The target is a bacterial isopentenyl-diphosphate Delta-isomerase.

Target sequence: MKTEFFPIVNEKGEIIGKESREKCHSGSFLLHPVVHLHVLNSNNEIYLQKRAKNKDVQPGKWDTSVGGHVDYGETIEEALKREAFEELGIQKFEPEFLYQYIYTSDVESELVYSYFTFYDGFISPSKDEISEGRFWKVEEIEQLMKKGIFTLNFEYEWKKWKEWNPNHK

Starting binder sequence: MSEEELKEIEKLARIAARLIAFFLQLGSLSGDEMLKKRKKKVIKKFGKKGFKAYLKELKKLAEKATDKKEKKAIEEFVKKLENA

Predicted complex (target, then binder):
Amino acid sequence: MKTEFFPIVNEKGEIIGKESREKCHSGSFLLHPVVHLHVLNSNNEIYLQKRAKNKDVQPGKWDTSVGGHVDYGETIEEALKREAFEELGIQKFEPEFLYQYIYTSDVESELVYSYFTFYDGFISPSKDEISEGRFWKVEEIEQLMKKGIFTLNFEYEWKKWKEWNPNHK
Amino acid sequence: MSEEELKEIEKLARIAARLIAFFLQLGSLSGDEMLKKRKKKVIKKFGKKGFKAYLKELKKLAEKATDKKEKKAIEEFVKKLENA
Repeated sequence: MKTEFFPIVNEKGEIIGKESREKCHSGSFLLHPVVHLHVLNSNNEIYLQKRAKNKDVQPGKWDTSVGGHVDYGETIEEALKREAFEELGIQKFEPEFLYQYIYTSDVESELVYSYFTFYDGFISPSKDEISEGRFWKVEEIEQLMKKGIFTLNFEYEWKKWKEWNPNHK
Repeated sequence: MSEEELKEIEKLARIAARLIAFFLQLGSLSGDEMLKKRKKKVIKKFGKKGFKAYLKELKKLAEKATDKKEKKAIEEFVKKLENA
């Protein structure tokens, strides 16, 4: 069994420490980086993964195409490629960086690095983490928002996309 | 500019056009800050000459677009990049 360590970062993403996964998720709220990859196909549908029912957090809910923690010692891009492969079996893709933001839940604080990719190749979801995966149309997602179908972090980022406007606020 | 640089610029233009199409479905034209970052990235990597080529490729993609809303959105993106 391998102990996972995460970089602890300031709001700019500069590494200021190193801590175990357990400490980062046990109420410390130490800011640590994660990557999100939104996988779109040629029909502008977005791939979502359904979390396995045995997951500790938000089991059985539909989540971002790829999402995972950055391990201590790897770059953000290395983590993105590793997670895309581990979760969906995707090796060759061209990520497009969107933005970074801080997401704080009940249990942790994450510095999210968010990316898009357009991918029409084979997808093989990891059975250990993902019970189901498929492409969703925007209209389907819109109809099911705020109904307990999607993870809270996915709904947060979806709202961020819809409300992106310089005049907002 | 090298042939390889022009091919990469064409690829970046195609990616931008596809992002525009996706955000259009959300009722958003994508954030102005994200669009400004793409301008800076193209100029930093390929210079002003490459940026002009990038705009030219986007205009070609707008001409090829069969969806009228997508065509208009790409054209507006080009205008924003030229003015930013």

All structures and effects on binding described here come from computation, not from experiment.

## Mutant 1

Q: What does L19F+L29S+K37H do to the starting binder?

A: The modelled interface improves greatly, making this the best design so far. In the binder's first helix, F19 keeps the leucine's contact with target F116 and trades F118 for L98. In the second helix, H37 lies against target F97 and L98 and hydrogen-bonds to the F97 backbone, where lysine had no lasting partner. Loop position 29 stays unengaged. Either new ring could explain the gain.

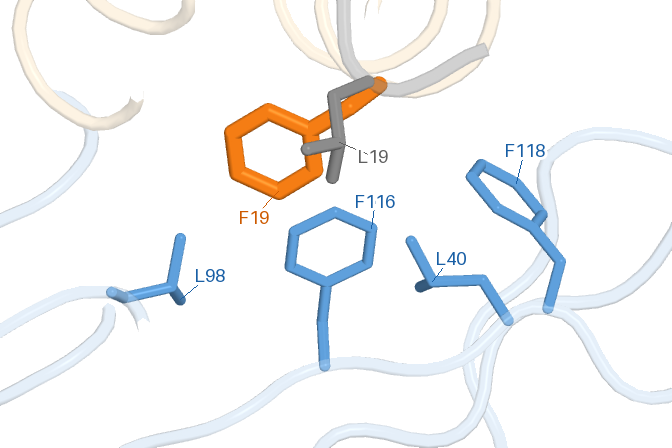
L19F beside target L40, L98, F116 and F118, with the old side chain gray, the new one orange and target residues blue. Here and below, any dashes link polar atoms that lie close in one sampled model; a bond that most other predictions lack is treated as absent in the text.

## Mutant 2

Q: What happens with L26Q, late in the first helix?

A: Computed binding goes down sharply, and the substitution is dropped. Leucine sits among target V138, W158, W161 and K162, whereas glutamine retains only V138 and the binder shifts. A polar amide probably suits this largely hydrophobic site poorly.

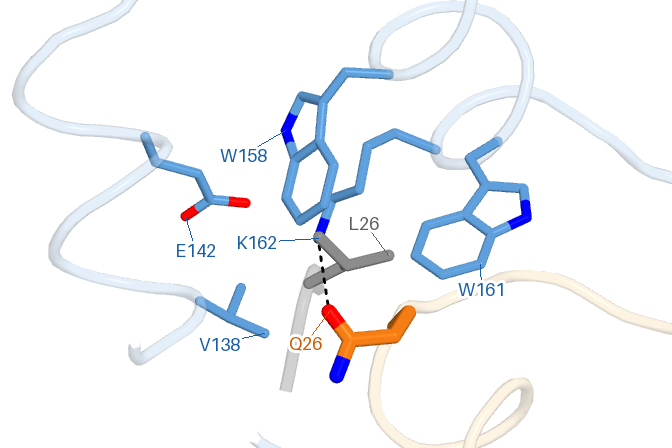
L26Q with target V138, E142, W158, W161 and K162.

## Mutant 3

Q: How does R18L+F22I+K41R fare?

A: It ranks far worse and is discarded. The model cannot place it reliably, so only the old contacts offer clues. Binder R18 hydrogen-bonds to target S42, which a leucine side chain cannot do, and F22 spans target L40, N44, V138 and W161, perhaps too wide a reach for isoleucine. K41R preserves the charge that pairs with target E96.

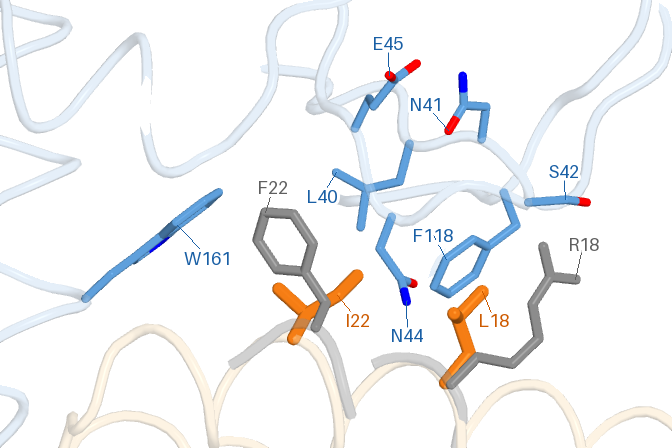
R18L+F22I laid onto the earlier pose, near target L40, S42, N44, F118 and W161.

## Mutant 4

Q: What is the effect of S30P, in the loop between the first two helices?

A: The mutant is expected to be a stronger binder and becomes the best design so far. Proline keeps serine's contact with target W164 and adds a backbone hydrogen bond to N165. The binder repositions, bringing its F19 against W164 while its K11 loses a salt bridge to target E94. Proline may stiffen the loop in a useful shape.

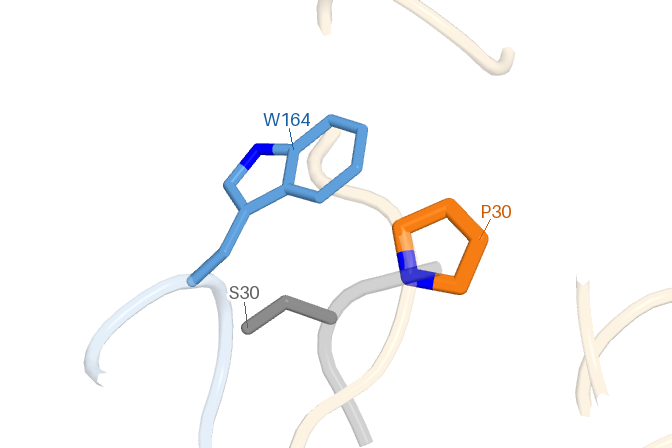
S30P beside target W164, with the old binder laid onto the new pose.

## Mutant 5

Q: What follows from K11R+F19N+P30L?

A: The modelled interface deteriorates badly, so none of these is kept. Binder R11 forms a salt bridge with target E94, and L30 reaches several hydrophobic residues but lacks proline's bond to N165. N19 gives up target E96, L98 and W164 and sits against F116 and F118. A small polar group on this oily surface may cost more than the additions bring.

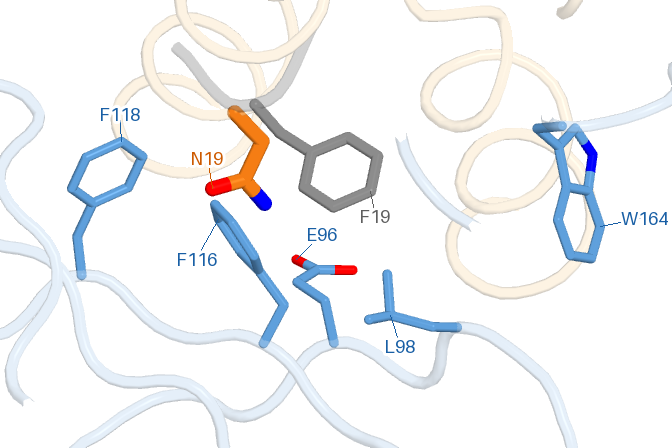
F19N with target E96, L98, F116, F118 and W164.

## Mutant 6

Q: How does the first helix respond to F19I+F22T+Q25E?

A: This set is predicted to be severely damaging and is rejected. Binder T22 and E25 both hydrogen-bond to target N44, but threonine loses the ring's contacts with L40, I46, F116, V138 and W161. I19 no longer reaches target L98 or W164. The new polar bonds apparently cannot repay so much lost hydrophobic contact.

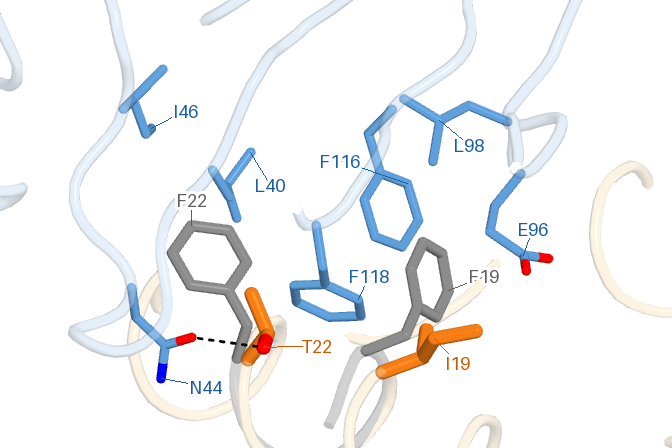
F22T+F19I with target L40, N44, I46, L98, F116 and F118.

## Mutant 7

Q: What comes of F19Y+F22H+G31P?

A: Computed binding goes down steeply, and the best design so far stands. Binder Y19 hydrogen-bonds to the backbone of target F116 and T117 but leaves L98 and W164. The smaller, more polar H22 misses target N44, V138 and W161. In the loop, P31 meets target Y99 and W164 while P30 loses W164. A ring alone may not suffice at 19 and 22, though the proline could share the blame.

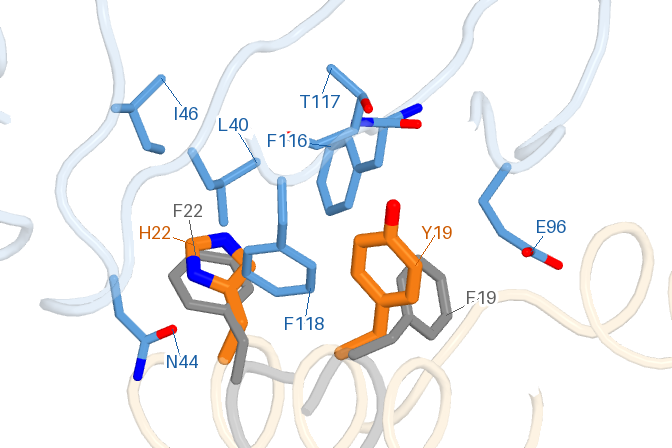
F22H+F19Y with target L40, N44, I46, F116, T117 and F118.

## Mutant 8

Q: Where does I15T+F23M, in the first helix, rank?

A: It ranks better and takes over as the best design so far. Binder T15 rests against target E96, F116 and F118, where isoleucine only grazed F118. M23 keeps target W161 and W164 and releases F116. Binder F19 also gains target L40, and F22 gains W158. Slimmer side chains may let the helix settle, but neither substitution is tested alone.

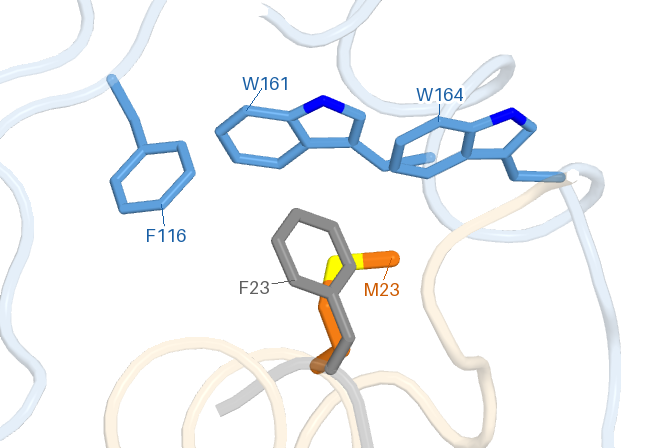
F23M with target F116, W161 and W164.

## Mutant 9

Q: What does S28Y+S29I do in the loop?

A: The mutant is expected to be a much weaker binder and is set aside. Binder S28 hydrogen-bonds to the backbone of target W161 and N165, and S29 by now also bonds to N165. The replacements lose these bonds: Y28 leans on W161 and I29 just brushes W164. Small polar residues seem to fit this stretch of target backbone best.

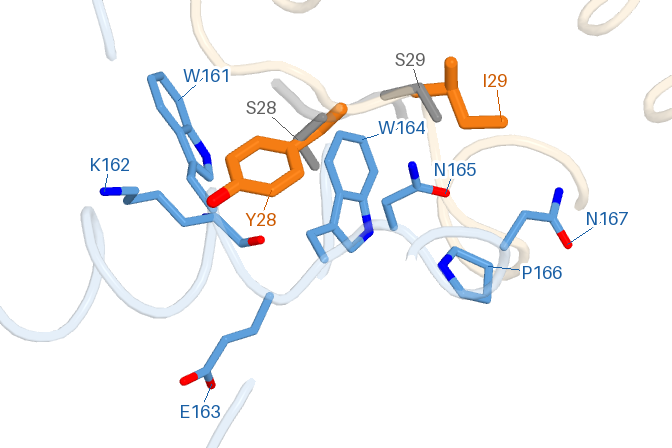
S28Y+S29I beside target W161 through N167.

## Mutant 10

Q: How does G27E+G31S, in the same loop, turn out?

A: It ranks worse and is not retained. The backbone hydrogen bond between binder G27 and target N167 disappears, and glutamate only skims target H168. S31 makes fuller contact with target W164, but binder S29 loses its backbone-to-backbone bond with N165. The loop may need glycine's conformational freedom at one or both positions.

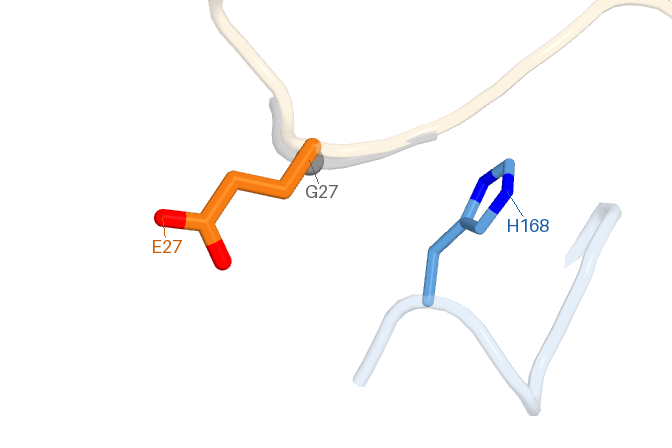
G27E beside target H168.

## Mutant 11

Q: What is the result of M23L+L26A+M34F?

A: The modelled interface deteriorates, so the design stays as it was. Binder L23 loses target W161, and A26 is too short to fill leucine's place among V138, W158 and W161. In the second helix, F34 still touches target L98, F116 and W164 but lacks methionine's backbone bond to L98. Each loss could contribute.

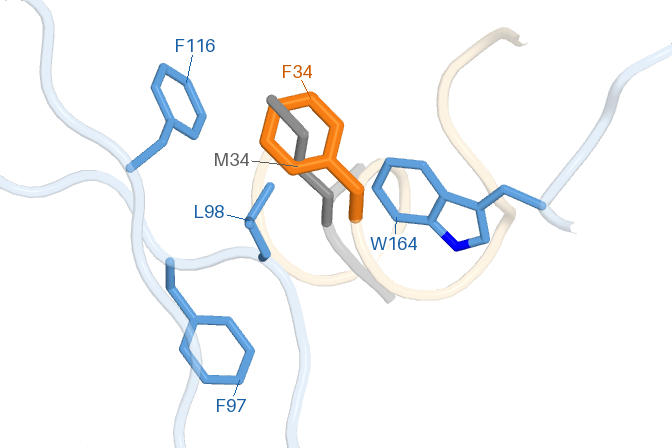
M34F with target F97, L98, F116 and W164.

## Mutant 12

Q: What happens when T15V+R38P+K41T changes both helices?

A: Computed binding goes down heavily, and the mutant is abandoned. Binder V15 touches only target F118. P38 loses arginine's salt bridge to target E96, while position 41 had little contact to lose. Proline may also distort the second helix, which could explain why the binder's loop loses bonds to target N165.

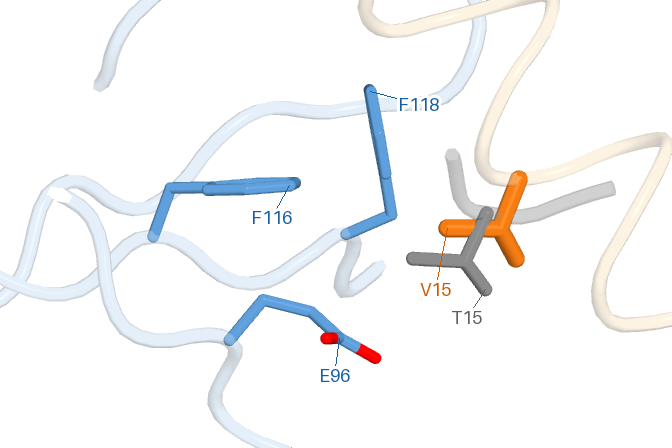
T15V with target E96, F116 and F118.

## Mutant 13

Q: How does F19K+E33P compare with the best design so far?

A: It ranks far worse and goes no further. No trustworthy placement emerges. Lysine probably brings an unwelcome charge to the patch formed by target L40, L98, F116 and W164. Proline, in the second helix, cannot supply the side-chain hydrogen bond that binder E33 can make with target W164.

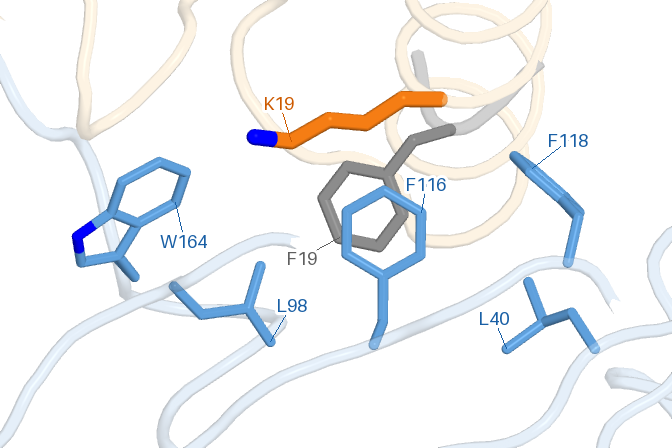
F19K with target L40, L98, F116, F118 and W164.

## Mutant 14

Q: What about S28I+S29L+M34K?

A: The combination is predicted to be highly damaging and is dropped. How it would sit on the target is uncertain. It removes both serine hydroxyls from the loop that bonds to target W161 and N165, and puts a charge where binder M34 meets target L98, F116 and W164. Either mismatch could be responsible.

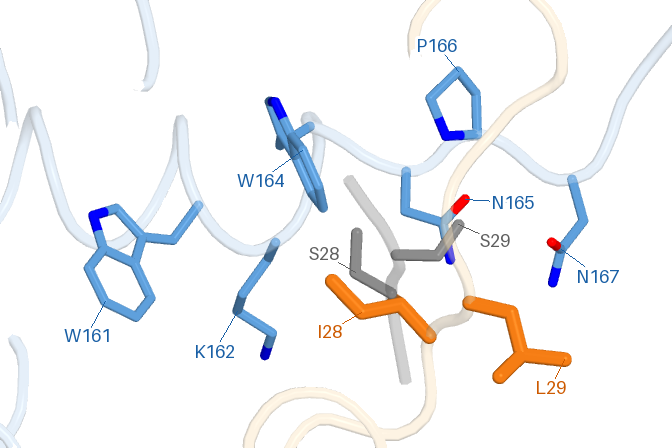
S28I+S29L with target W161, K162 and W164 through N167.

## Mutant 15

Q: What does L12R+F22N+M34V bring?

A: This mutant is expected to be a far weaker binder and is not kept. Its position on the target is again unresolved. Binder L12 has only a glancing contact with target E96, so the likelier causes lie elsewhere. Asparagine is small and polar for the broad site F22 occupies, and valine has less reach than M34.

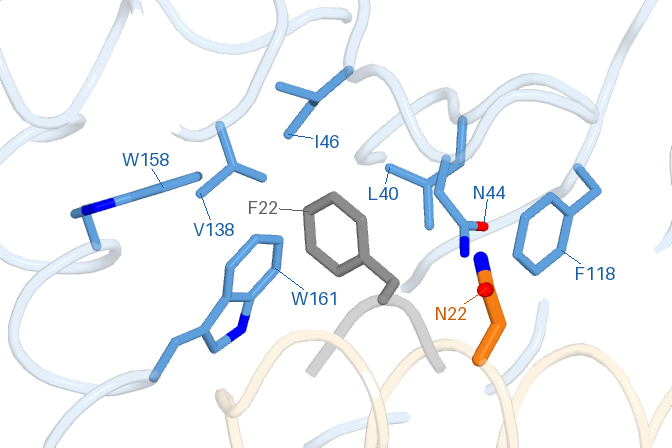
F22N laid onto the earlier pose, near target L40, N44, I46, V138, W158 and W161.

## Mutant 16

Q: How does L24Q+R38Q+A84L perform?

A: Computed binding goes up, giving a new best design so far. Binder Q24 hydrogen-bonds to target N167, where leucine had no stable contact. Q38 replaces the salt bridge to target E96 with a hydrogen bond, suggesting that a charge is unnecessary there. The binder's last residue stays out of contact. The added bond to N167 is a plausible cause, though it is not isolated.

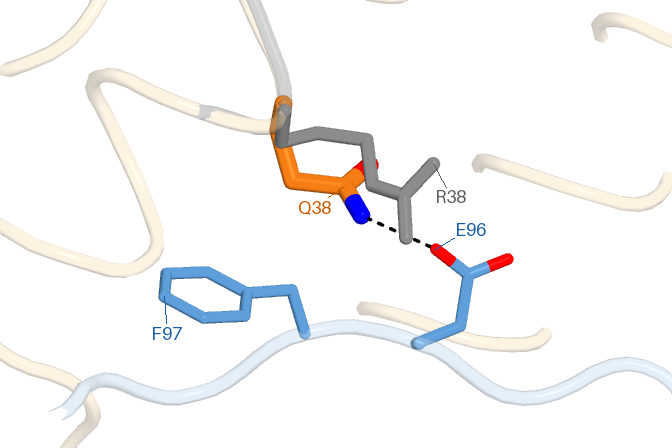
R38Q with target E96 and F97.

## Mutant 17

Q: What is the outcome of L6E+L26F+M34D?

A: The modelled interface deteriorates markedly, and the set is rejected. Binder position 6 has no lasting target contact either way, and F26 touches the same four residues as leucine. D34 loses target L98 and F116, and binder Q24 and G27 lose their bonds to target N167. A short, charged side chain in methionine's hydrophobic site is the likeliest problem, although the bulk of F26 may contribute.

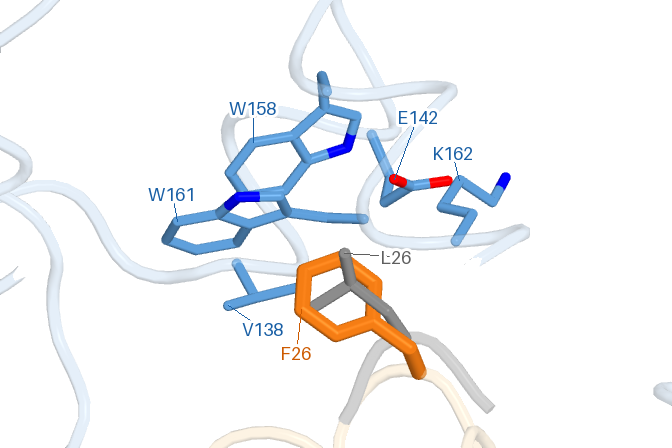
L26F with target V138, E142, W158, W161 and K162.

## What the predictions favor

The best design overall is mutant 16, which ranks far better than the start and has a confidently modelled interface. It carries I15T+L19F+F23M+L24Q+L29S+S30P+K37H+R38Q+A84L.

Final binder sequence: MSEEELKEIEKLARTAARFIAFMQQLGSSPGDEMLKHQKKKVIKKFGKKGFKAYLKELKKLAEKATDKKEKKAIEEFVKKLENL

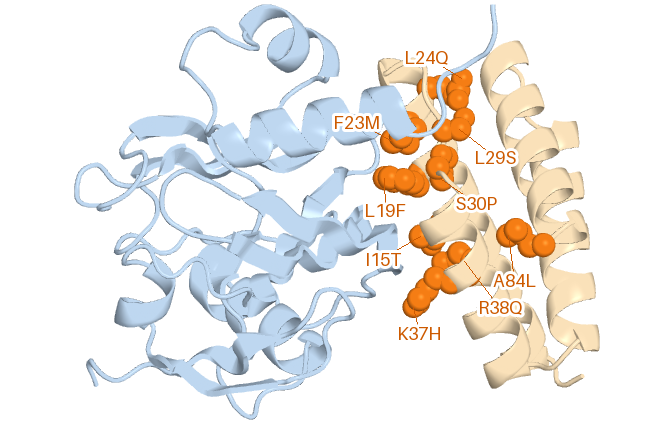
The final complex, with the target pale blue, the binder pale orange and side chains that differ from the start as orange spheres.

The predictions favor a hydrophobic center: binder F19 on target L40, L98 and F116; F22 across L40, I46, V138 and W161; M23 on W161 and W164; L26 among V138, W158 and W161; and M34 on L98, F116 and W164. They also favor a compact binder loop of G27, S28, S29 and P30, hydrogen-bonded around target N165 and N167. At the rim, polar binder residues find partners: R18 with target S42, Q24 with N167, E33 with W164, and Q38 and K41 with E96, while H37 rests on F97.

The predictions disfavor polar, charged or much smaller residues in the center, bulky replacements for the loop serines, and prolines in the second helix. Only L26Q and S30P are tested singly, so the other preferences are inferred from combinations.